# Nanobody design against a STAS domain-containing protein

The target is a STAS domain-containing protein from the Cyanobacteriota/Melainabacteria group.

Target sequence: MNLCLTNLKKNISLLKPVKSGNRDINCLIAQIKLLISESLDKNIILDLTEINFLDCIKVSAIIGTYHFLDLNNKKIYIIVGNKEVKDSIKTLSFDNIEIIYSRNNIALESIA

Starting nanobody (VHH), numbered sequentially along the chain rather than by an antibody scheme: EVQLVESGGGLVQAGGSLRLSCVASGISISDHMLAWYRQPPGNERDWVATIFKKRGAYADSVKGRFTVSRDNAKNTLYLQMNSLEPEDTATYYCWDTFDDIWGQGTLVTVSS

Folding the sequences together gives this model.
């Protein structure tokens, strides 16, 4: 999987993992953390619409940890494509984190 | 063409140390996210460590004992393994996460 940050516009980057079932989820989480930590953009859109249900929950819970985001001075927008995933992680919406349900890739206009 | 070649594996007593090397060609490692995985005999590959730019991340089982680093001038990724335990016995692979390229592996055997 070729995972990298894509600049959408000034101070906003997109990260959209596409994970096959053969990738270690802990490695994917480490990759996401490292890419976010090294980014100069303060607003990161993490689009999880192409990874499976359980992996979405695990990624969202760990990346959405307030402590991690606070240390990196970032605002994270987590996009999920399944309403059950959003409902399962809804309590992770804190000051630095927003969970967005979208069936389509159209939520970008409403973000930052 | 991107190639990764691991070396530095061997037999070491428990409590000992080894340093693994992964020499890359066809890419500059300074711009890539690279990882170490290991495959214990008869088991699946397990994530060990990942490095991107100046930051590393580690599996819980190796934290405090292993250090991932790189030398950009030599285009080489390193894994320093200290306080080795028999459970660290495995074939160690380097992985270019951006190009999805694996090396051939180097065997590490830790004897009690």
């Amino acid at each position: 999987m070729n995972l990298c940050l894509t600049n959408l516009k000034k101070n906003i980057s997109l990260l959209k993992p596409v994970k096959s079932g053969n990738r270690d989820i802990n490695c994917l989480i480490a990759q996401i953390k490292l890419l976010i930590s090294e980014s100069l953009d303060k607003n990161i859109i993490l689009d999880l619409t192409e990874i499976n249900f359980l992996d979405c929950i695990k990624v969202s819970a760990i990346i959405g940890t307030y402590h991690f985001l606070d240390l990196n001075n970032k605002k994270i927008y987590i996009i999920v494509g399944n309403k059950e995933v959003k409902d399962s992680i809804k309590t992770l919406s804190f000051d630095n984190i927003e969970i967005i349900y979208s069936r389509n890739n159209i939520a970008l206009e409403s973000i930052a | 063409e991107v190639q990764l070649v691991e070396s530095g594996g061997g037999l070491v007593q428990a409590g000992g140390s080894l340093r693994l090397s992964c020499v890359a060609s066809g890419i500059s490692i300074s711009d890539h996210m690279l990882a170490w995985y290991r495959q214990p005999p008869g088991n699946e590959r397990d994530w060990v460590a990942t490095i991107f730019k100046k930051r590393g991340a580690y599996a819980d089982s190796v934290k405090g004992r292993f250090t991932v680093s790189r030398d950009n001038a030599k285009n080489t990724l390193y894994l320093q393994m200290n306080s080795l335990e028999p459970e660290d016995t495995a074939t160690y692979y380097c992985w270019d996460t951006f190009d999805d390229i694996w090396g051939q592996g180097t065997l590490v055997t830790v004897s009690s």

Every structure and outcome here is a computed prediction of the interface, and none is a laboratory measurement.

## Trial 1: G56R

G56R, in the binder's CDR2, is predicted to impair binding. Gly56 only grazes Leu34, on a helix of the target. With arginine in its place, the nanobody can no longer be positioned reliably, so there are no new contacts to interpret. A long, charged side chain may be hard to fit where there was none.

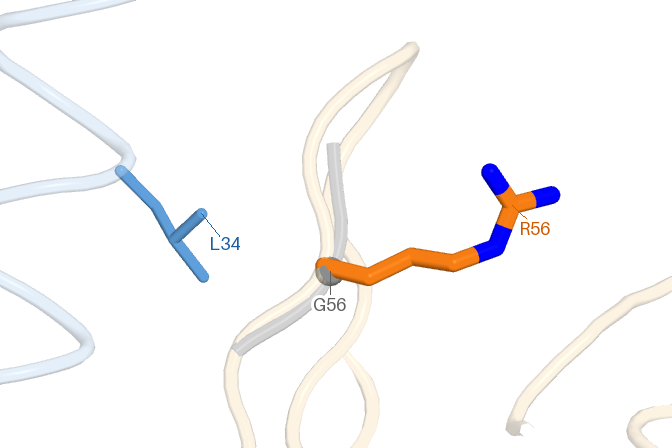
G56R beside target Leu34, with the old side chain in gray, the new one in orange and target residues in blue, as in all close-ups. Each close-up shows one of several predicted models, with close polar atoms joined by dashes; the text follows the consensus of the predictions, so the two can differ.

## Trial 2: G56N

With G56N, the nanobody is predicted to bind worse. The faint contact between Gly56 and target Leu34 again gives way to an uncertain binding arrangement. Asparagine is neutral and much shorter than arginine, which suggests that positive charge alone does not explain the sensitivity of this position.

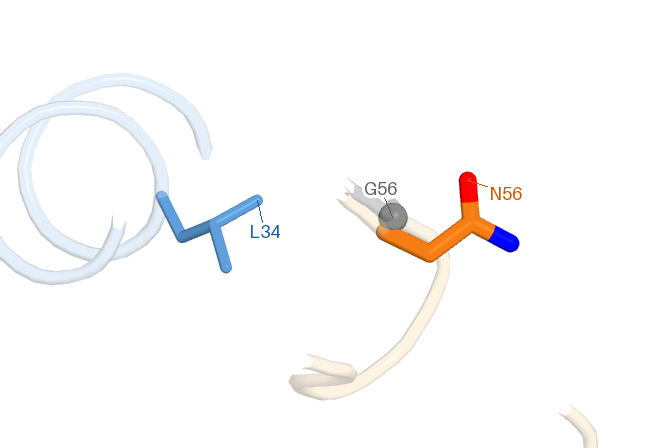
G56N with target Leu34.

## Trial 3: F98L

F98L, in CDR3, is predicted to leave binding about the same. Phe98 brushes Asn2 and Leu3 on the target's N-terminal strand, while the smaller leucine rests against Asn2. The aromatic ring seems to contribute little in this arrangement, and Phe98 stays.

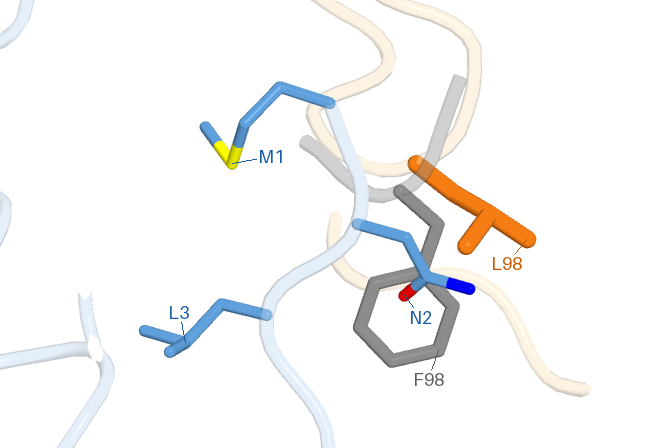
F98L with target Met1, Asn2 and Leu3.

## Trial 4: K53Q

K53Q is predicted to destabilize the complex. Lys53, in CDR2, lies against Glu38 on the target's helix, and the glutamine variant has no dependable placement on the target. Glutamine keeps a fairly long polar side chain but drops the positive charge. That charge may help beside the acidic Glu38, even though Lys53 makes no modelled salt bridge.

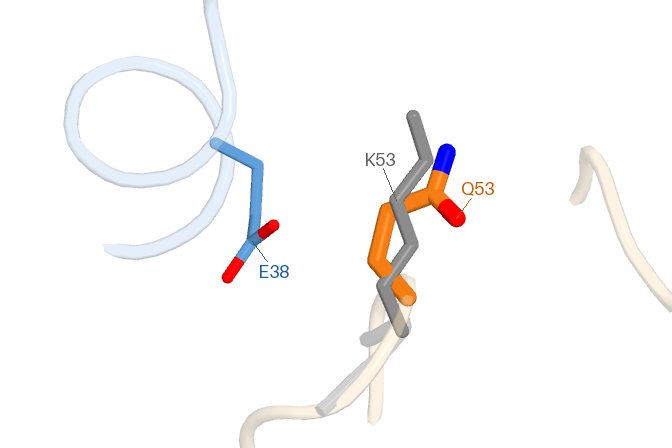
K53Q with target Glu38.

## Trial 5: R55H

The nanobody is predicted to bind worse with R55H. Arg55, in CDR2, lies along target Ser37 and Glu38 and forms a salt bridge with the latter. With histidine, the binding geometry becomes uncertain. Its short, mostly uncharged ring may be a poor substitute for either arginine's charged tip or its flexible hydrocarbon stem, and this trial cannot tell which matters.

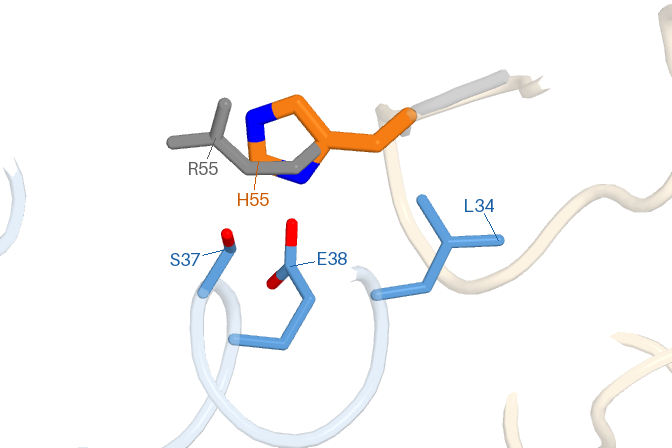
R55H with target Leu34, Ser37 and Glu38.

## Trial 6: G56K

G56K is predicted to destabilize the complex. Glycine sits at the edge of target Leu34, and the lysine variant yields no trustworthy view of the interface. Like arginine, lysine adds length and positive charge, and it plausibly meets the same difficulty fitting into this part of CDR2.

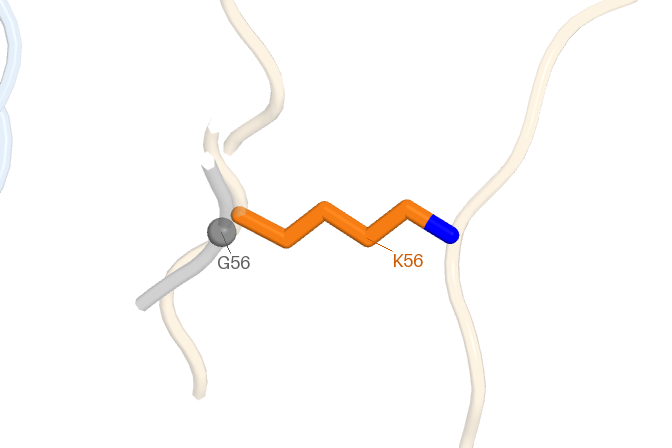
Close-up of G56K, with no target residue near enough to be drawn.

## Trial 7: M33I

M33I, in CDR1, is predicted to impair binding. Met33 nestles against Gln31, Leu34 and Leu35 on the target's helix, whereas the isoleucine variant cannot be placed with confidence. Both residues are hydrophobic, so shape is the likelier cause. Methionine is slender and flexible, while isoleucine branches next to the backbone and has less reach.

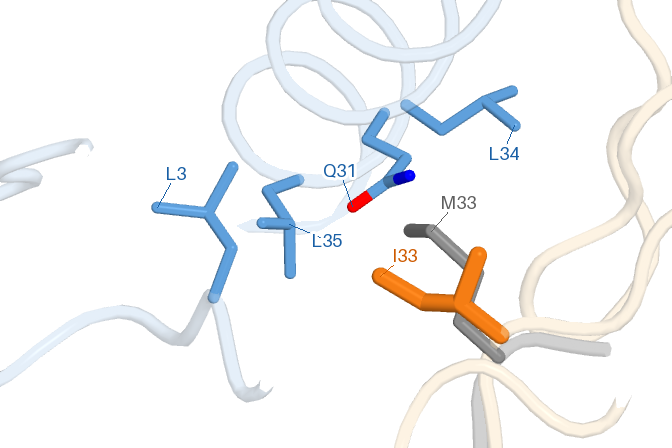
M33I with target Leu3, Gln31, Leu34 and Leu35.

## Trial 8: G56D

With G56D, the nanobody is predicted to bind worse. Once again, replacing the glycine that skims target Leu34 leaves the arrangement of the complex in doubt. Positive, neutral and negative replacements have now all fared poorly, which points toward side-chain size or the loop's backbone geometry more than charge.

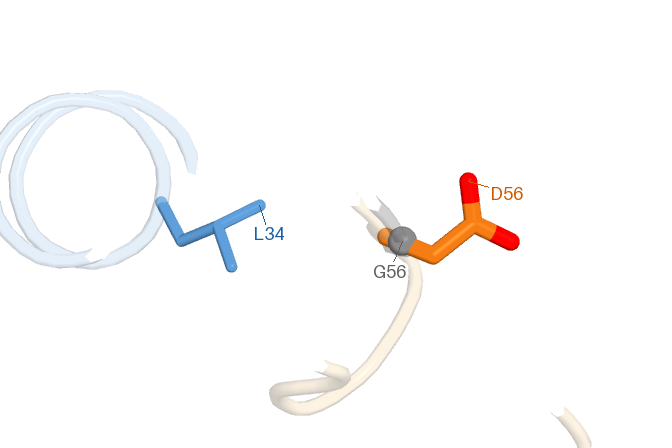
G56D with target Leu34.

## Trial 9: R55L

R55L is predicted to have little effect on binding. Leucine gives up the salt bridge to target Glu38, but it keeps contact with Ser37 and Glu38 and also reaches Leu34. Added hydrophobic contact may offset the lost charge pair. The salt bridge therefore looks dispensable, and histidine's difficulty may have been its shape or polarity. Arg55 is retained.

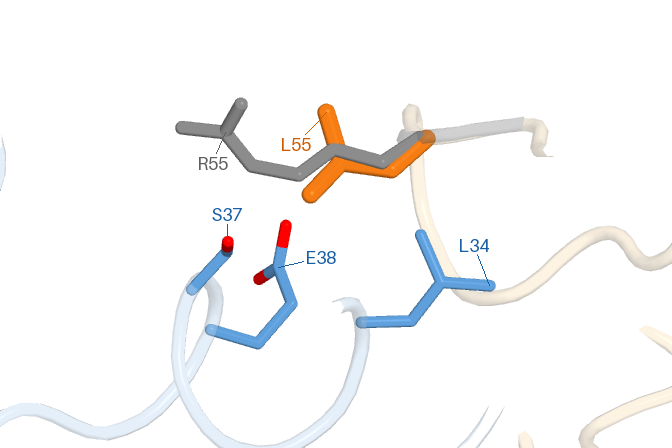
R55L with target Leu34, Ser37 and Glu38.

## Trial 10: T97S

T97S, in CDR3, is predicted to improve binding. Thr97 makes only glancing contact with target Met1, Asn2 and Gln31. Ser97 instead forms a backbone-to-backbone hydrogen bond with Leu5 on the target's N-terminal strand, while binder Met33 loses its contact with Leu34 on the helix.

Serine is threonine without a methyl group. Removing that branch may let CDR3 settle along the strand in a different position, where the main chains can pair. T97S is carried forward into the best design so far.

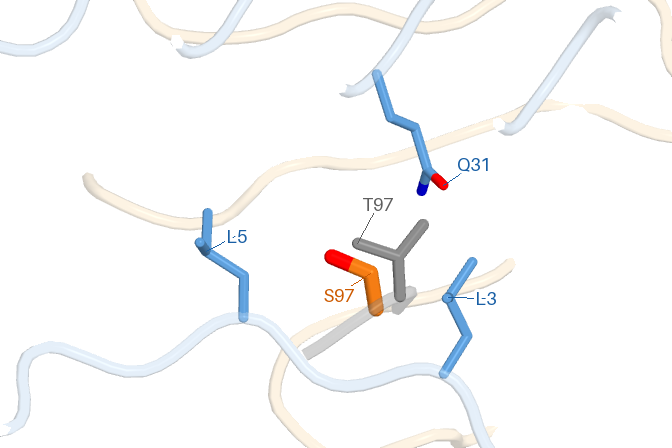
T97S with target Leu3, Leu5 and Gln31, with the old binder laid onto the new pose.

## Trial 11: F98N

F98N is predicted to stabilize the complex. In the Ser97 design, Phe98 rests on target Leu5, and asparagine keeps that contact. The gains appear elsewhere: binder Ser97 adds hydrogen bonds to the backbone of target Leu3 and Leu5, and framework Tyr37 makes one to target Asn2.

A compact side chain at 98 may let its neighbors approach the strand more closely. The best design so far now carries T97S and F98N.

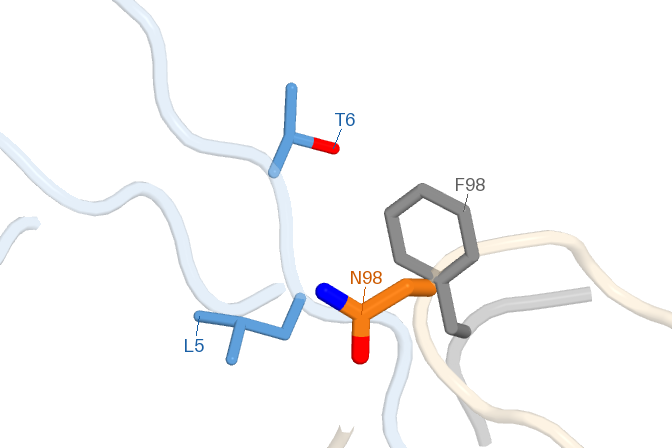
F98N with target Leu5 and Thr6.

## Trial 12: N98K

With N98K, the nanobody is predicted to bind far worse. Asn98 sits against target Leu5, but lysine only skims Cys4 and Leu5. Binder Ser97 loses its hydrogen bond to the Leu3 backbone, Met33 loses Gln31, and Ala57 loses Leu34, although Tyr37 picks up Gly21. Losses on both strand and helix suggest that the long, charged side chain disturbs the seating of the whole nanobody.

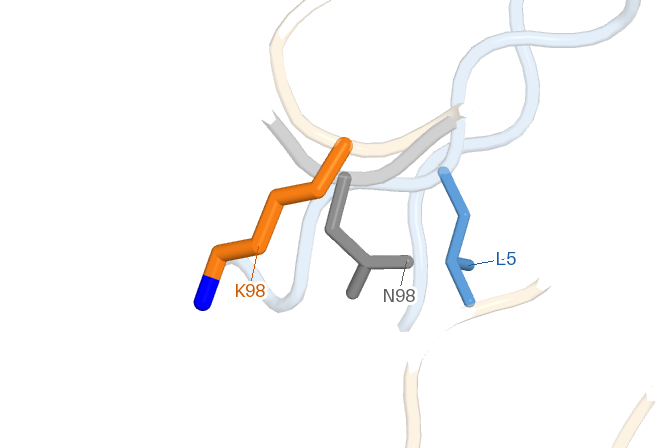
N98K with target Leu5.

## Trial 13: G56S

G56S is predicted to leave the stability of the complex about unchanged. Serine grazes target Leu34 just as glycine does, while neighboring binder Ala57 loses its contact with that leucine. This fits the idea that position 56 accepts only small residues. However, the larger ones were tried before the CDR3 edits, so the comparison is imperfect. Gly56 stays.

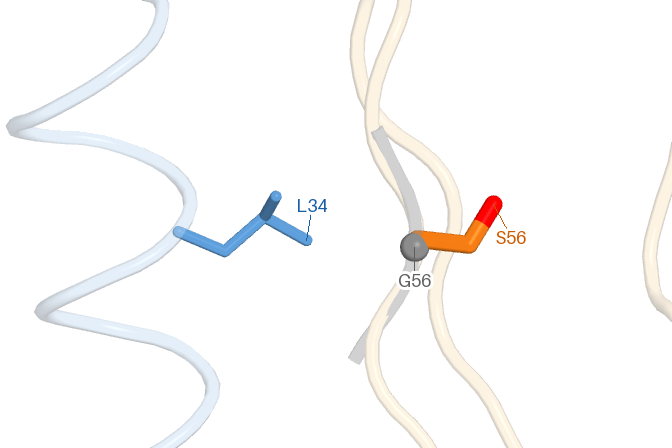
G56S with target Leu34.

## Trial 14: S97M

The nanobody is predicted to bind about equally well with S97M. Methionine lacks the hydroxyl that lets Ser97 bond to the backbone of target Leu3 and Leu5. It lies against Leu3 and Gln31 instead, and makes a main-chain hydrogen bond with Leu5. Target Leu34 regains contact with binder Met33 and loses it with Ala57.

Packing appears to compensate for the lost polar bonds. Since the larger methionine is tolerated, threonine's drawback was probably its branching rather than its size. Ser97 is kept.

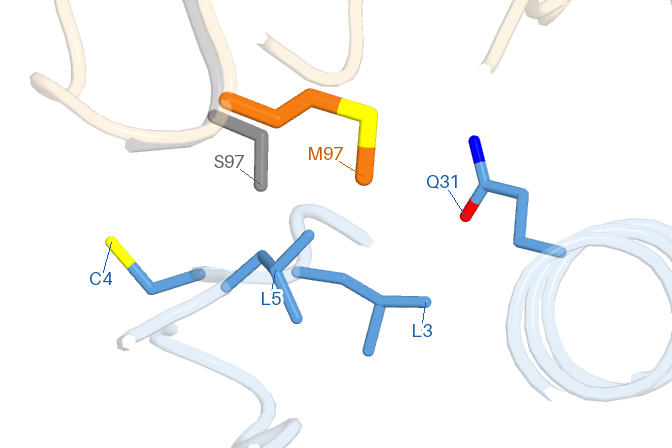
S97M with target Leu3, Cys4, Leu5 and Gln31.

## Trial 15: F52V

F52V, in CDR2, is predicted to impair binding. Phe52 spans target Leu5 on the strand, Leu34, Leu35 and Glu38 on the helix, and Ser39 just beyond it. Valine keeps the helix contacts but falls short of Leu5 and Ser39. Binder Thr50 also loses Leu34, and a new hydrogen bond from Lys53 to the Glu38 backbone does not make up the difference. This broad, partly hydrophobic patch seems to need a large side chain.

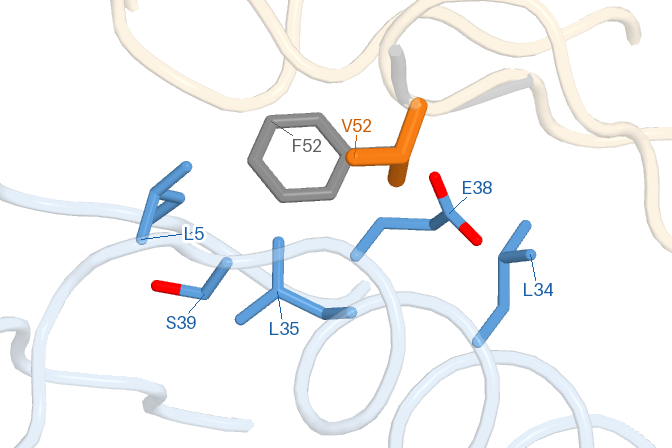
F52V with target Leu5, Leu34, Leu35, Glu38 and Ser39.

## Trial 16: N98Y

N98Y is predicted to destabilize the complex severely. Where Asn98 fits against target Leu5, tyrosine leaves the nanobody without a reliable placement. Together with the lysine result and the gain on replacing phenylalanine, this suggests that long or bulky side chains are unwelcome at 98 once CDR3 lies along the strand.

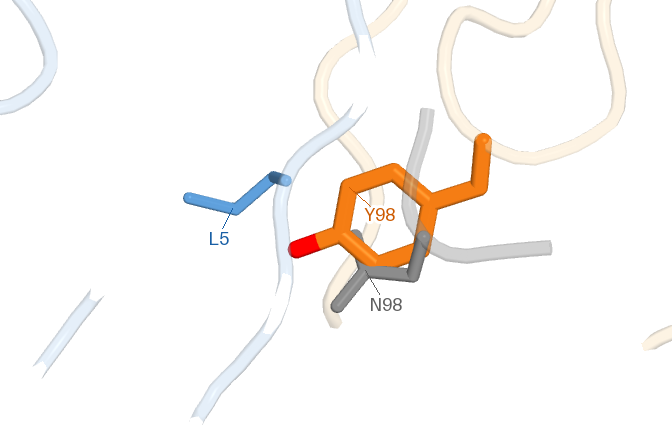
N98Y with target Leu5.

## Trial 17: F52Y

With F52Y, the nanobody is predicted to bind better. Tyrosine covers the same target residues as phenylalanine: Leu5, Leu34, Leu35, Glu38 and Ser39. Its hydroxyl might suit the polar rim of this patch, but no new hydrogen bond appears, and the contacts do not explain the gain. F52Y joins T97S and F98N in the best design so far.

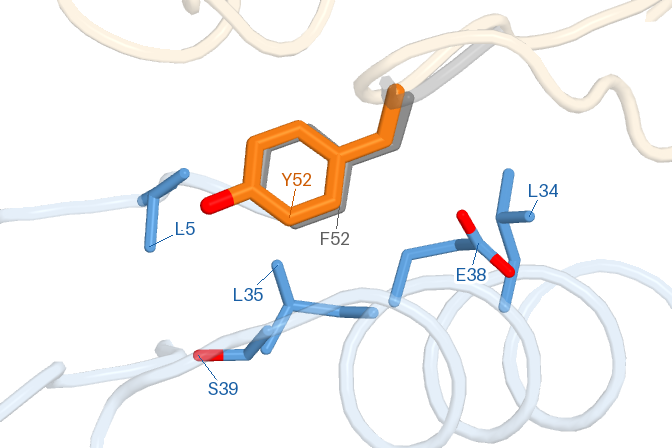
F52Y with target Leu5, Leu34, Leu35, Glu38 and Ser39.

## Trial 18: D100P

D100P, in CDR3, is predicted to improve binding. Asp100 formed a salt bridge with target Arg23 in the starting design, but by now it only brushes Cys4. Proline sits firmly against that cysteine. Binder Trp95 gains a hydrogen bond to the Leu3 backbone, Tyr37 gains contact with Met1, and the Lys54 backbone bonds to Glu38.

In exchange, binder Met33 loses Leu35, Tyr37 loses its hydrogen bond to Asn2, and Ser97 loses its side-chain bond to Leu5 while keeping the main-chain one. Proline's nonpolar ring probably suits Cys4 better than a carboxylate does, and it may also stiffen the loop. The edit is kept.

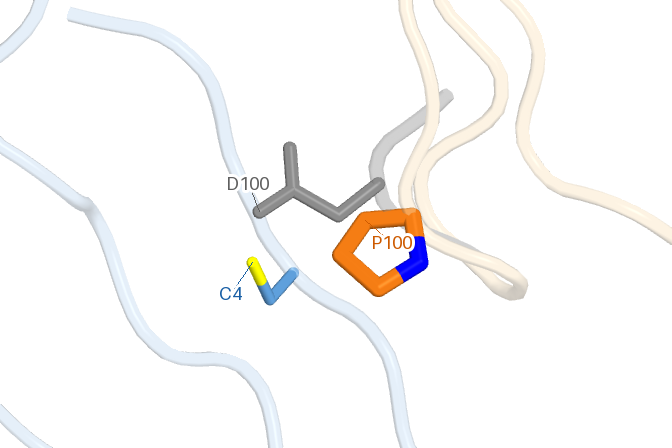
D100P with target Cys4.

## Final design

The best design overall combines F52Y, T97S, F98N and D100P. It is predicted to bind far better than the starting nanobody, with a confidently modelled interface.

Final sequence: EVQLVESGGGLVQAGGSLRLSCVASGISISDHMLAWYRQPPGNERDWVATIYKKRGAYADSVKGRFTVSRDNAKNTLYLQMNSLEPEDTATYYCWDSNDPIWGQGTLVTVSS

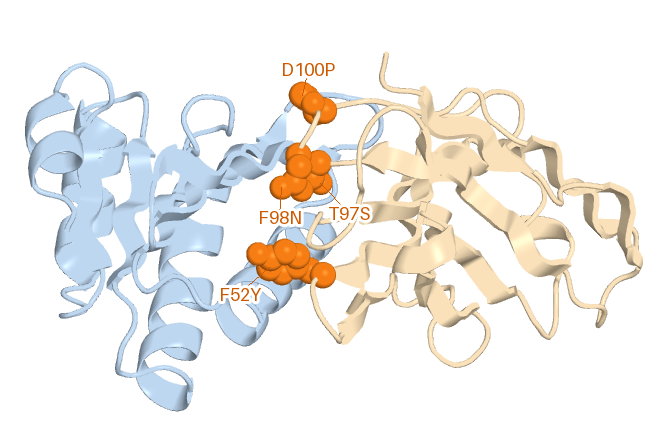
The whole final complex, with the target in pale blue, the binder in pale orange and the side chains that differ from the start as orange spheres.

## What this target wants from a binder

The predictions favor a binder that holds both the target's N-terminal strand, through Leu5, and the helix face from Cys27 to Glu38. Along the strand, CDR3 supplies backbone pairing and close contact. Position 97 does best with an unbranched residue, either serine for hydrogen bonds or methionine for packing. Compact asparagine is favored at 98 beside target Leu5, and proline at 100 against Cys4. Binder Trp95, Tyr37 and Trp102 also meet this end of the target, though they were never varied.

On the helix, the predictions favor a large aromatic at binder position 52, preferably tyrosine, which bridges from Leu34 and Leu35 across to Leu5. They also favor flexible methionine at 33, lysine at 53 beside target Glu38, arginine or leucine at 55, and glycine or serine at 56. Binder Trp47 and Thr50, also unvaried, add hydrogen bonds to target Gln31.

The choices predicted to impair binding are branched residues like isoleucine at 33, valine at 52 and threonine at 97, along with glutamine at 53, histidine at 55, and lysine or an aromatic at 98. The tested residues larger than serine are also disfavored at 56. Overall, the predictions reward close shape fit and hydrogen bonds to the strand's backbone more than they reward preserving the starting salt bridges.